# Designing an antibody against a Vibrio DUF3024 protein

The target is a DUF3024 domain-containing protein from Vibrio, and the sequence used may be just one domain of it. The binding site spans exposed strands, a neighbouring helical stretch and several loops.

Target sequence: MSVVNLILHQLEKAAELACHRRNQNLPFEVGTANYAVVEQGVVFMQNHYKMDSNHSDYSSVVAKITYTEHPLYWSLWLRQETQGTETWIPYEYLSGSRTLKEVIEVVVMDPHNSIWFQK

The starting antibody Fv: VH: QVQLQESGPGLVKPSETLSVTCTVSGGSISSGNYYWGWIRQPPGKGLEWIGSIFNRGFKYYNPSLKSRVTISVDTSKNQFSLKLSSVTAADTAVYYCARNQGPPRSREGPRAPLYFLHWGQGTLVTVSS VL: DIQMTQSPSTLSASVGDSVTITCRASQSISSYLAWYQQKPGKAPKLLIYKASNLQSGVPSRFSGSGSGTEFTLTISSLQPDDFATYYCQQEYYLEWTFGQGTKLEIK

Predicted structure:
Amino acid sequence: MSVVNLILHQLEKAAELACHRRNQNLPFEVGTANYAVVEQGVVFMQNHYKMDSNHSDYSSVVAKITYTEHPLYWSLWLRQETQGTETWIPYEYLSGSRTLKEVIEVVVMDPHNSIWFQK
Amino acid sequence: QVQLQESGPGLVKPSETLSVTCTVSGGSISSGNYYWGWIRQPPGKGLEWIGSIFNRGFKYYNPSLKSRVTISVDTSKNQFSLKLSSVTAADTAVYYCARNQGPPRSREGPRAPLYFLHWGQGTLVTVSS
Amino acid sequence: DIQMTQSPSTLSASVGDSVTITCRASQSISSYLAWYQQKPGKAPKLLIYKASNLQSGVPSRFSGSGSGTEFTLTISSLQPDDFATYYCQQEYYLEWTFGQGTKLEIK
């Protein structure tokens, strides 16, 4: 009966809350966290806002969380640009977990300042 | 206000590559805040999304077309382009470019809006011998 | 893959009528659905986003509702300008799936 993907719905809700938690603790000048849903995952973006009128706003795709179902497993990826091509690499401090909450807390807290404000 | 304009070849022979370019004015494709999409419509039929690009980097393609589609950006000309290889008569369509709404400047609703707000007028490409 | 199915395919109505067009998603898309109007030879025009939010400049006789898998577009008090083809589109995730369209014709 259910036409709801319960795992994706769980992830979507977690991503929404993660972005809200990031945004509550960031000065507006730093920008805002956003997300989008993809097949079996979510993608996070950091929006940057200009204070003057002559530059465009700017967004960076920063990370994604993907999952498998059998077994249920959550993977955290960061964006990397290599030779003009953008790819996903595993987050080196937590590439994945059986627990979504653990991955989400890493995304929210960004303990190494390497997810949201990549060099 | 942003405006989009497609330009294409009009006629393409079967097995060749179809190429359509979208020129953006009243805004910058290099701003990096938007999904830029290609949508097509065969005569008398419905809309089919072909693919989208975010910024100059991440690309998303319709799975049924993915093996034949390339989307690219030329920031110096403020353009993005579609190439569709190995075309057949089934690829005859009006080709539209479009841009999504983009993120609000508000911190409410952090979900990226994906609906297409701005559309070009479309360009017909016919695949025929 | 999310498939979007519209009904009816064709709808005949008179000026002043109220009509309802239905869109069904093959899986839940929450409220992330858009409606577009398209006239012959023209690009689609956004009417409704996020199931029920009216785009700026769209007359208030257009309204949308629904969540999950079932969505409706209602047009009250039809005007001559409203005879067109209508498309739904899921905006839940990055594959932009459209319904097949509903042609609204003058009776």

Residues are numbered sequentially along each chain, without an antibody numbering scheme. Every structure and outcome here comes from computer prediction, not from an assay. Each step is compared with the parent sequence, the best design up to that point.

## The heavy CDR-H3 loop

Heavy A112 makes a backbone-to-backbone hydrogen bond with target Y35. Does the A112→S variant lose affinity? Yes, affinity is predicted to fall, so alanine stays. The variant cannot be placed reliably on the target, which leaves the reason unclear.

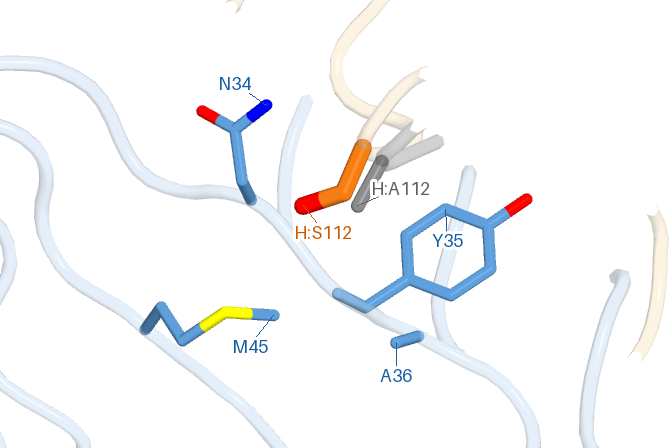
Heavy A112→S near target N34, Y35, A36 and M45, with the old side chain gray, the new one orange and target residues blue. Each close-up shows one of several predicted models, with close polar atoms joined by dashes; a bond that most other predictions lack is treated as absent in the text.

Heavy E108 has no lasting contact with the target. Would ordering E108→T give you a better binder? No, a far worse one is predicted, and the parent sequence stands. Again no dependable pose emerges. Contacts do not explain the loss, though threonine's branched side chain might disturb the loop's shape.

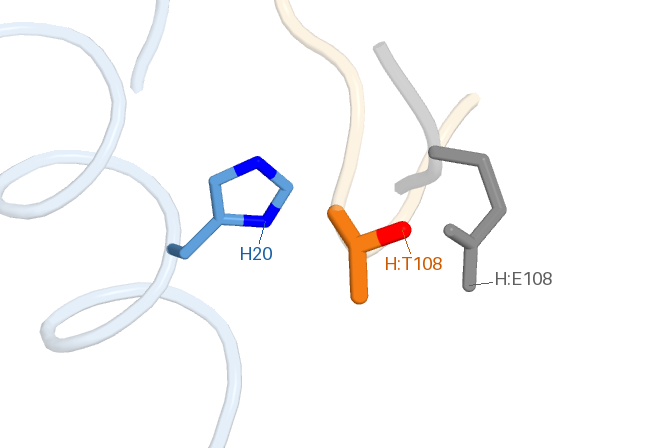
Heavy E108→T near target H20.

Heavy R111 forms a salt bridge with target E12 and rests against target Y35 and V37. Does R111→W compromise binding? Yes, predicted binding suffers badly, and the replacement is dropped. The binding position becomes uncertain, perhaps because a broad, rigid, uncharged ring fits this spot poorly.

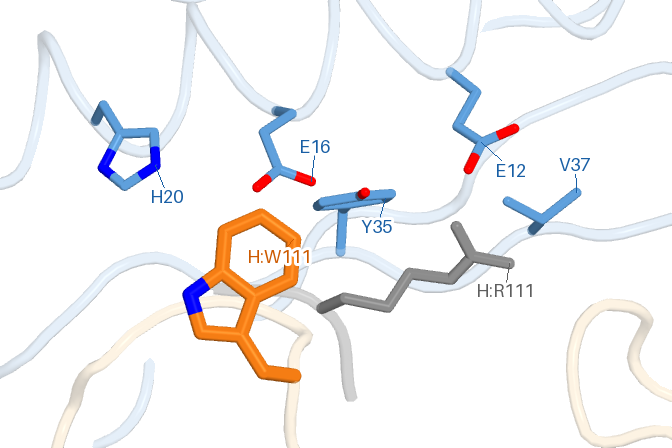
Heavy R111→W, overlaid on the earlier pose, with target E12, E16, H20, Y35 and V37.

## Heavy CDR-H2 and the contacts around target Y35

Heavy G57 only grazes target E86. How does G57→A alter the interaction? The modelled interaction is enhanced, and this variant becomes the parent sequence. Alanine makes no consistent contact in this model, and the salt bridge from heavy R105 to target D57 disappears, so contacts do not account for the gain. Alanine may steady the loop by restricting its backbone.

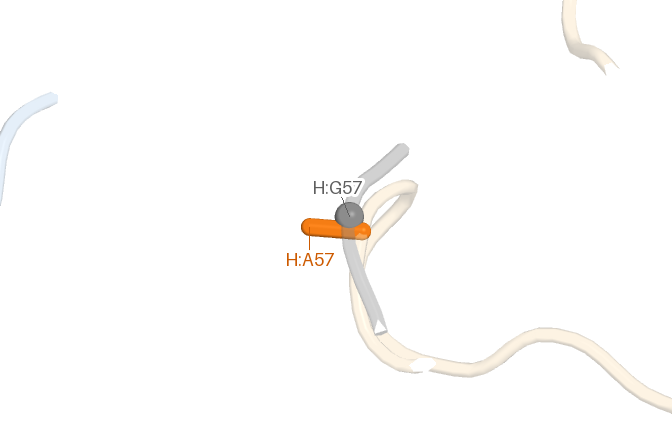
Heavy G57→A, with the earlier binder overlaid on the new pose and no target residue near enough to draw.

Back at heavy R111, beside target E12, Y35 and V37, does the R111→K variant lose affinity? No, it gains a great deal of predicted affinity and becomes the parent sequence. Lysine lies against target Y35 without the salt bridge. Meanwhile light Q27 reaches target N5, light S28 hydrogen-bonds to target H9, and light L94 pairs its backbone with target V37. The slimmer side chain may let the light chain settle more snugly.

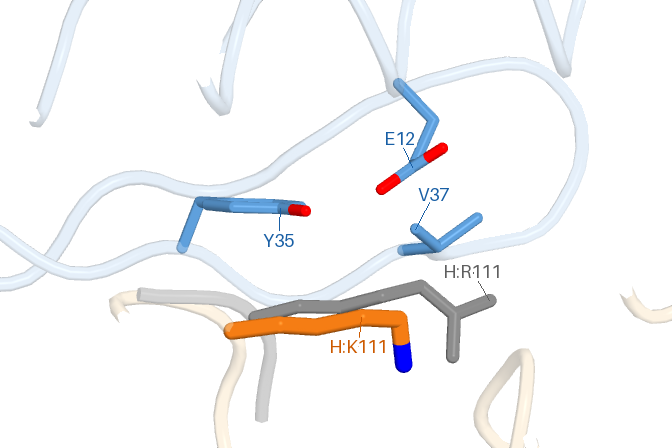
Heavy R111→K with target E12, Y35 and V37.

In the parent sequence, heavy A57 now touches target G84 and T85, while heavy A112 holds its backbone bond to target Y35. Would ordering A57→G with A112→N give you a better binder? No, the prediction is far worse, and neither is kept. Asparagine retains the bond and reaches target M45, but glycine gives up alanine's packing. Undoing the earlier gain probably contributes, although this step cannot separate the two effects.

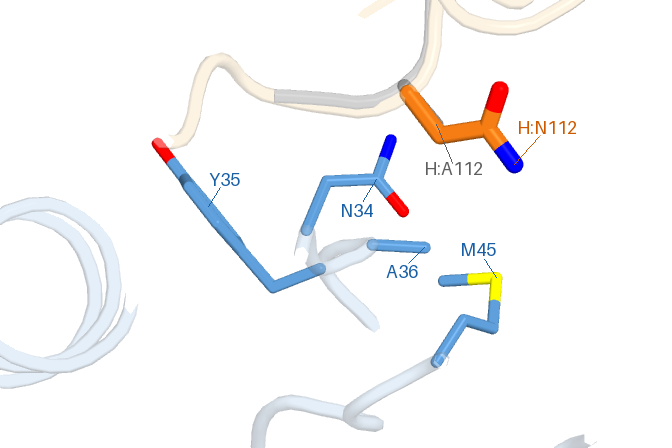
Heavy A112→N with target N34, Y35, A36 and M45.

## Light CDR-L3 and the target's strands

Light L94 pairs its backbone with target V37 and leans on target V38. Does L94→G compromise binding? Yes, predicted binding weakens, so leucine remains. Glycine hardly meets target V37, the binder shifts, and heavy F54 and N55 lose touch with target V61. Leucine probably anchors this strand pairing better than flexible glycine can.

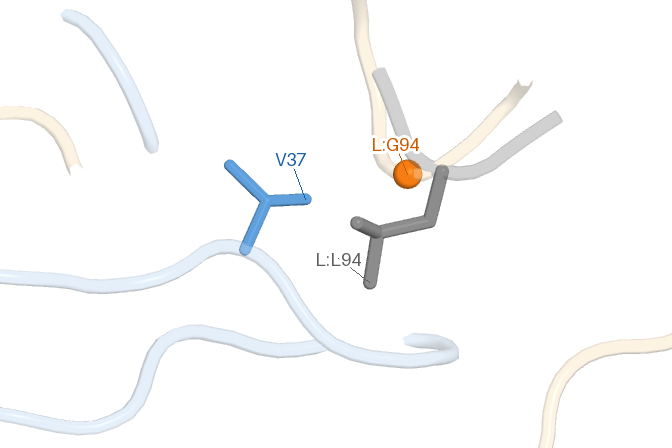
Light L94→G beside target V37, with the earlier binder overlaid on the new pose.

Heavy F54 sits against target M45 and V61, and light Y93 against target V37. How do heavy F54→Y and light Y93→I together alter the interaction? It is predicted to be enhanced, and both enter the parent sequence. Tyrosine keeps the same partners, while isoleucine contacts target V37, V38 and E39. Light S28 also forms a backbone bond with target V3. A branched hydrophobic residue plausibly suits the valine-rich strand, but neither replacement can take the credit alone.

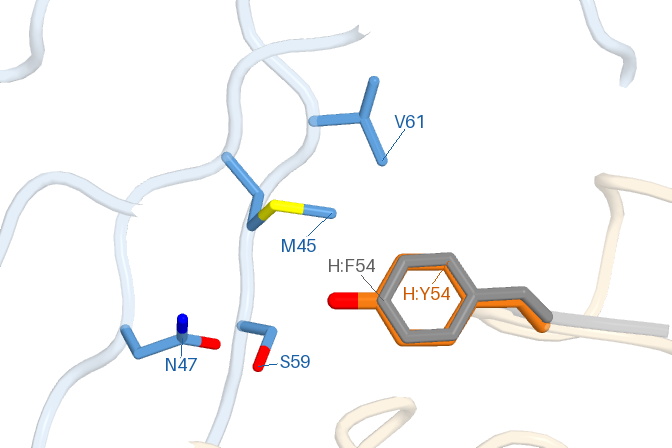
Heavy F54→Y with target M45, N47, S59 and V61.

## Heavy CDR-H1 and CDR-H3 across the site

Heavy G32 just brushes target S59. Heavy P110 nestles among target E16, C19, H20 and Y35, and its backbone bonds to target N34 and Y35. Does the variant with G32→R and P110→L lose affinity? Yes, it is expected to, and both are discarded. Arginine reaches target Y58, but leucine keeps only the contact with target E16. Losing proline's close fit is a likely cause, though the replacements are not tried separately.

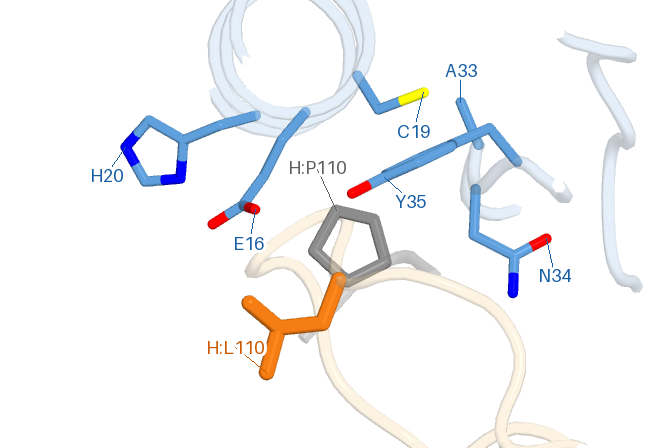
Heavy P110→L with target E16, C19, H20, A33, N34 and Y35.

The backbone of heavy P104 hydrogen-bonds to target Y49. Would ordering P104→T give you a better binder? No, a much worse one is predicted, so proline stays. Threonine meets target H55 instead, and heavy R107 loses its bonds to the backbone of target N23 and L26. Proline's rigidity probably helps position the rest of the loop.

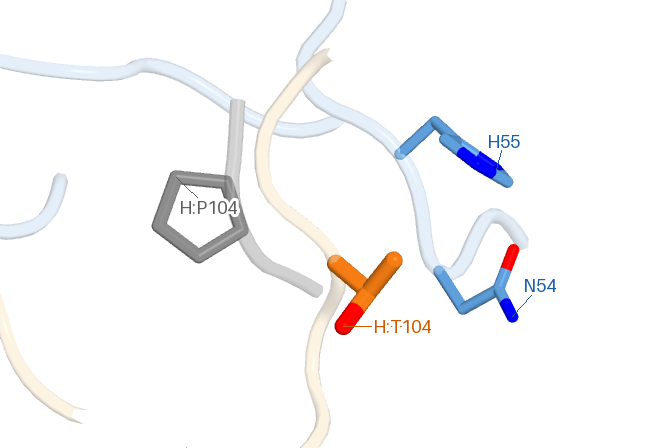
Heavy P104→T near target N54 and H55, with the earlier binder overlaid on the new pose.

Heavy N33 rests on target Y58. Does N33→R compromise binding? No, predicted binding is about the same, and the parent sequence keeps asparagine. Arginine touches target D57 as well as Y58 but forms no salt bridge, which may be why the added charge brings little.

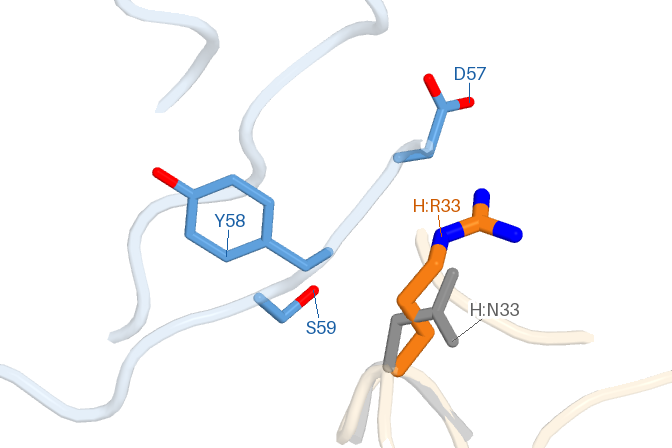
Heavy N33→R with target D57, Y58 and S59.

Heavy K111 lies against target Y35. How does K111→R alter the interaction in the current parent sequence? The modelled interaction is greatly diminished, and lysine stays. The salt bridge to target E12 and the contact with target V37 return, while light I93 loses target V38. Arginine's wider tip may hinder the light chain's fit, outweighing the ion pair.

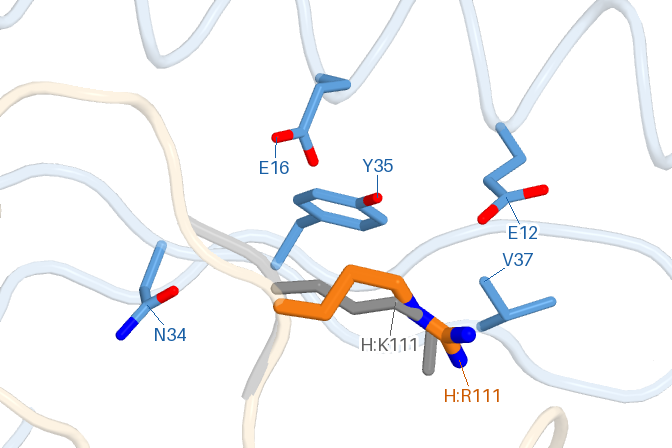
Heavy K111→R with target E12, E16, N34, Y35 and V37.

Starting again from heavy K111 and its contact with target Y35, does the K111→S variant lose affinity? Yes, the predicted loss is large, and serine is set aside. It touches target N34 and bonds to the backbone of target Y35, but lysine's packing is gone, as is the contact of heavy F58 with target R79. Smaller is evidently not enough: the position seems to need reach as well as slimness.

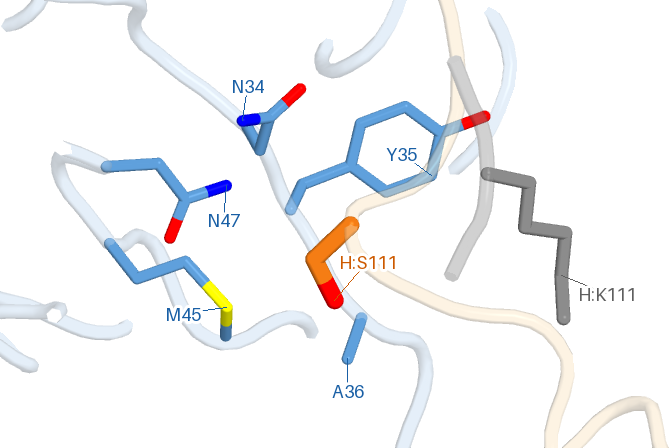
Heavy K111→S with target N34, Y35, A36, M45 and N47, the earlier binder overlaid on the new pose.

Heavy P103 touches target N47. Heavy R107 hydrogen-bonds to target T32 and the backbone of target N23, L26, P27 and G31, and also lies against target F28. Would ordering P103→E with R107→Q give you a better binder? No, a worse one is predicted, and neither is kept. Glutamate finds target H55 and S56, but glutamine holds no stable contact, and heavy P104 loses its bond to target Y49. Arginine's lost network probably matters, though the two effects are entangled.

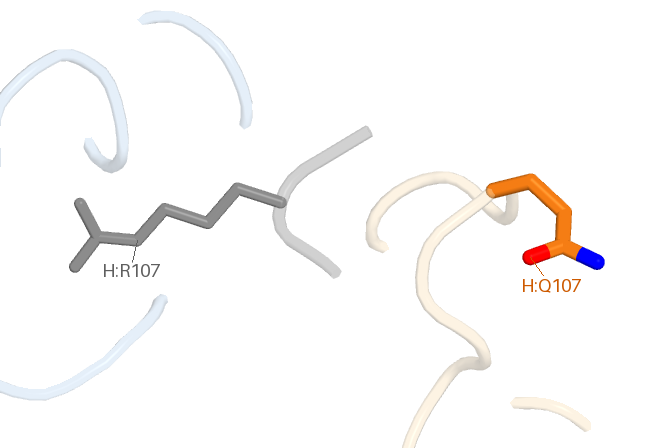
Heavy R107→Q, with the earlier binder overlaid on the new pose and no target residue near enough to draw.

## What the target wants

The best design carries heavy F54→Y, G57→A and R111→K, plus light Y93→I. It is predicted to bind far better than the starting antibody, with a confidently modelled interface.

Its sequence: VH: QVQLQESGPGLVKPSETLSVTCTVSGGSISSGNYYWGWIRQPPGKGLEWIGSIYNRAFKYYNPSLKSRVTISVDTSKNQFSLKLSSVTAADTAVYYCARNQGPPRSREGPKAPLYFLHWGQGTLVTVSS VL: DIQMTQSPSTLSASVGDSVTITCRASQSISSYLAWYQQKPGKAPKLLIYKASNLQSGVPSRFSGSGSGTEFTLTISSLQPDDFATYYCQQEYILEWTFGQGTKLEIK

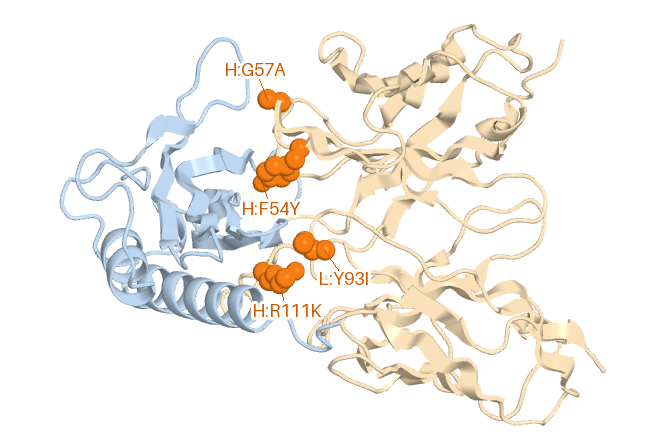
The final complex, with the target pale blue, the binder pale orange and the changed side chains as orange spheres.

The predictions favor backbone pairing with the target's strand at Y35 and V37, supplied by heavy P110, heavy A112 and light L94. Beside target Y35, they prefer lysine at heavy 111 to arginine, tryptophan or serine. They also favor a rigid proline at heavy 104, alanine over glycine at heavy 57, and retaining heavy E108 despite its lack of steady contact.

On evidence from paired replacements only, they support proline at heavy 110 against the helix, arginine at heavy 107 to donate hydrogen bonds to the target's backbone, and tyrosine at heavy 54 with isoleucine at light 93 on hydrophobic strand surfaces. Heavy 33 tolerates either asparagine or arginine.

The models argue against glycine at light 94, serine at heavy 112, threonine at heavy 104 or 108, and choosing a residue simply because it offers a salt bridge to target E12.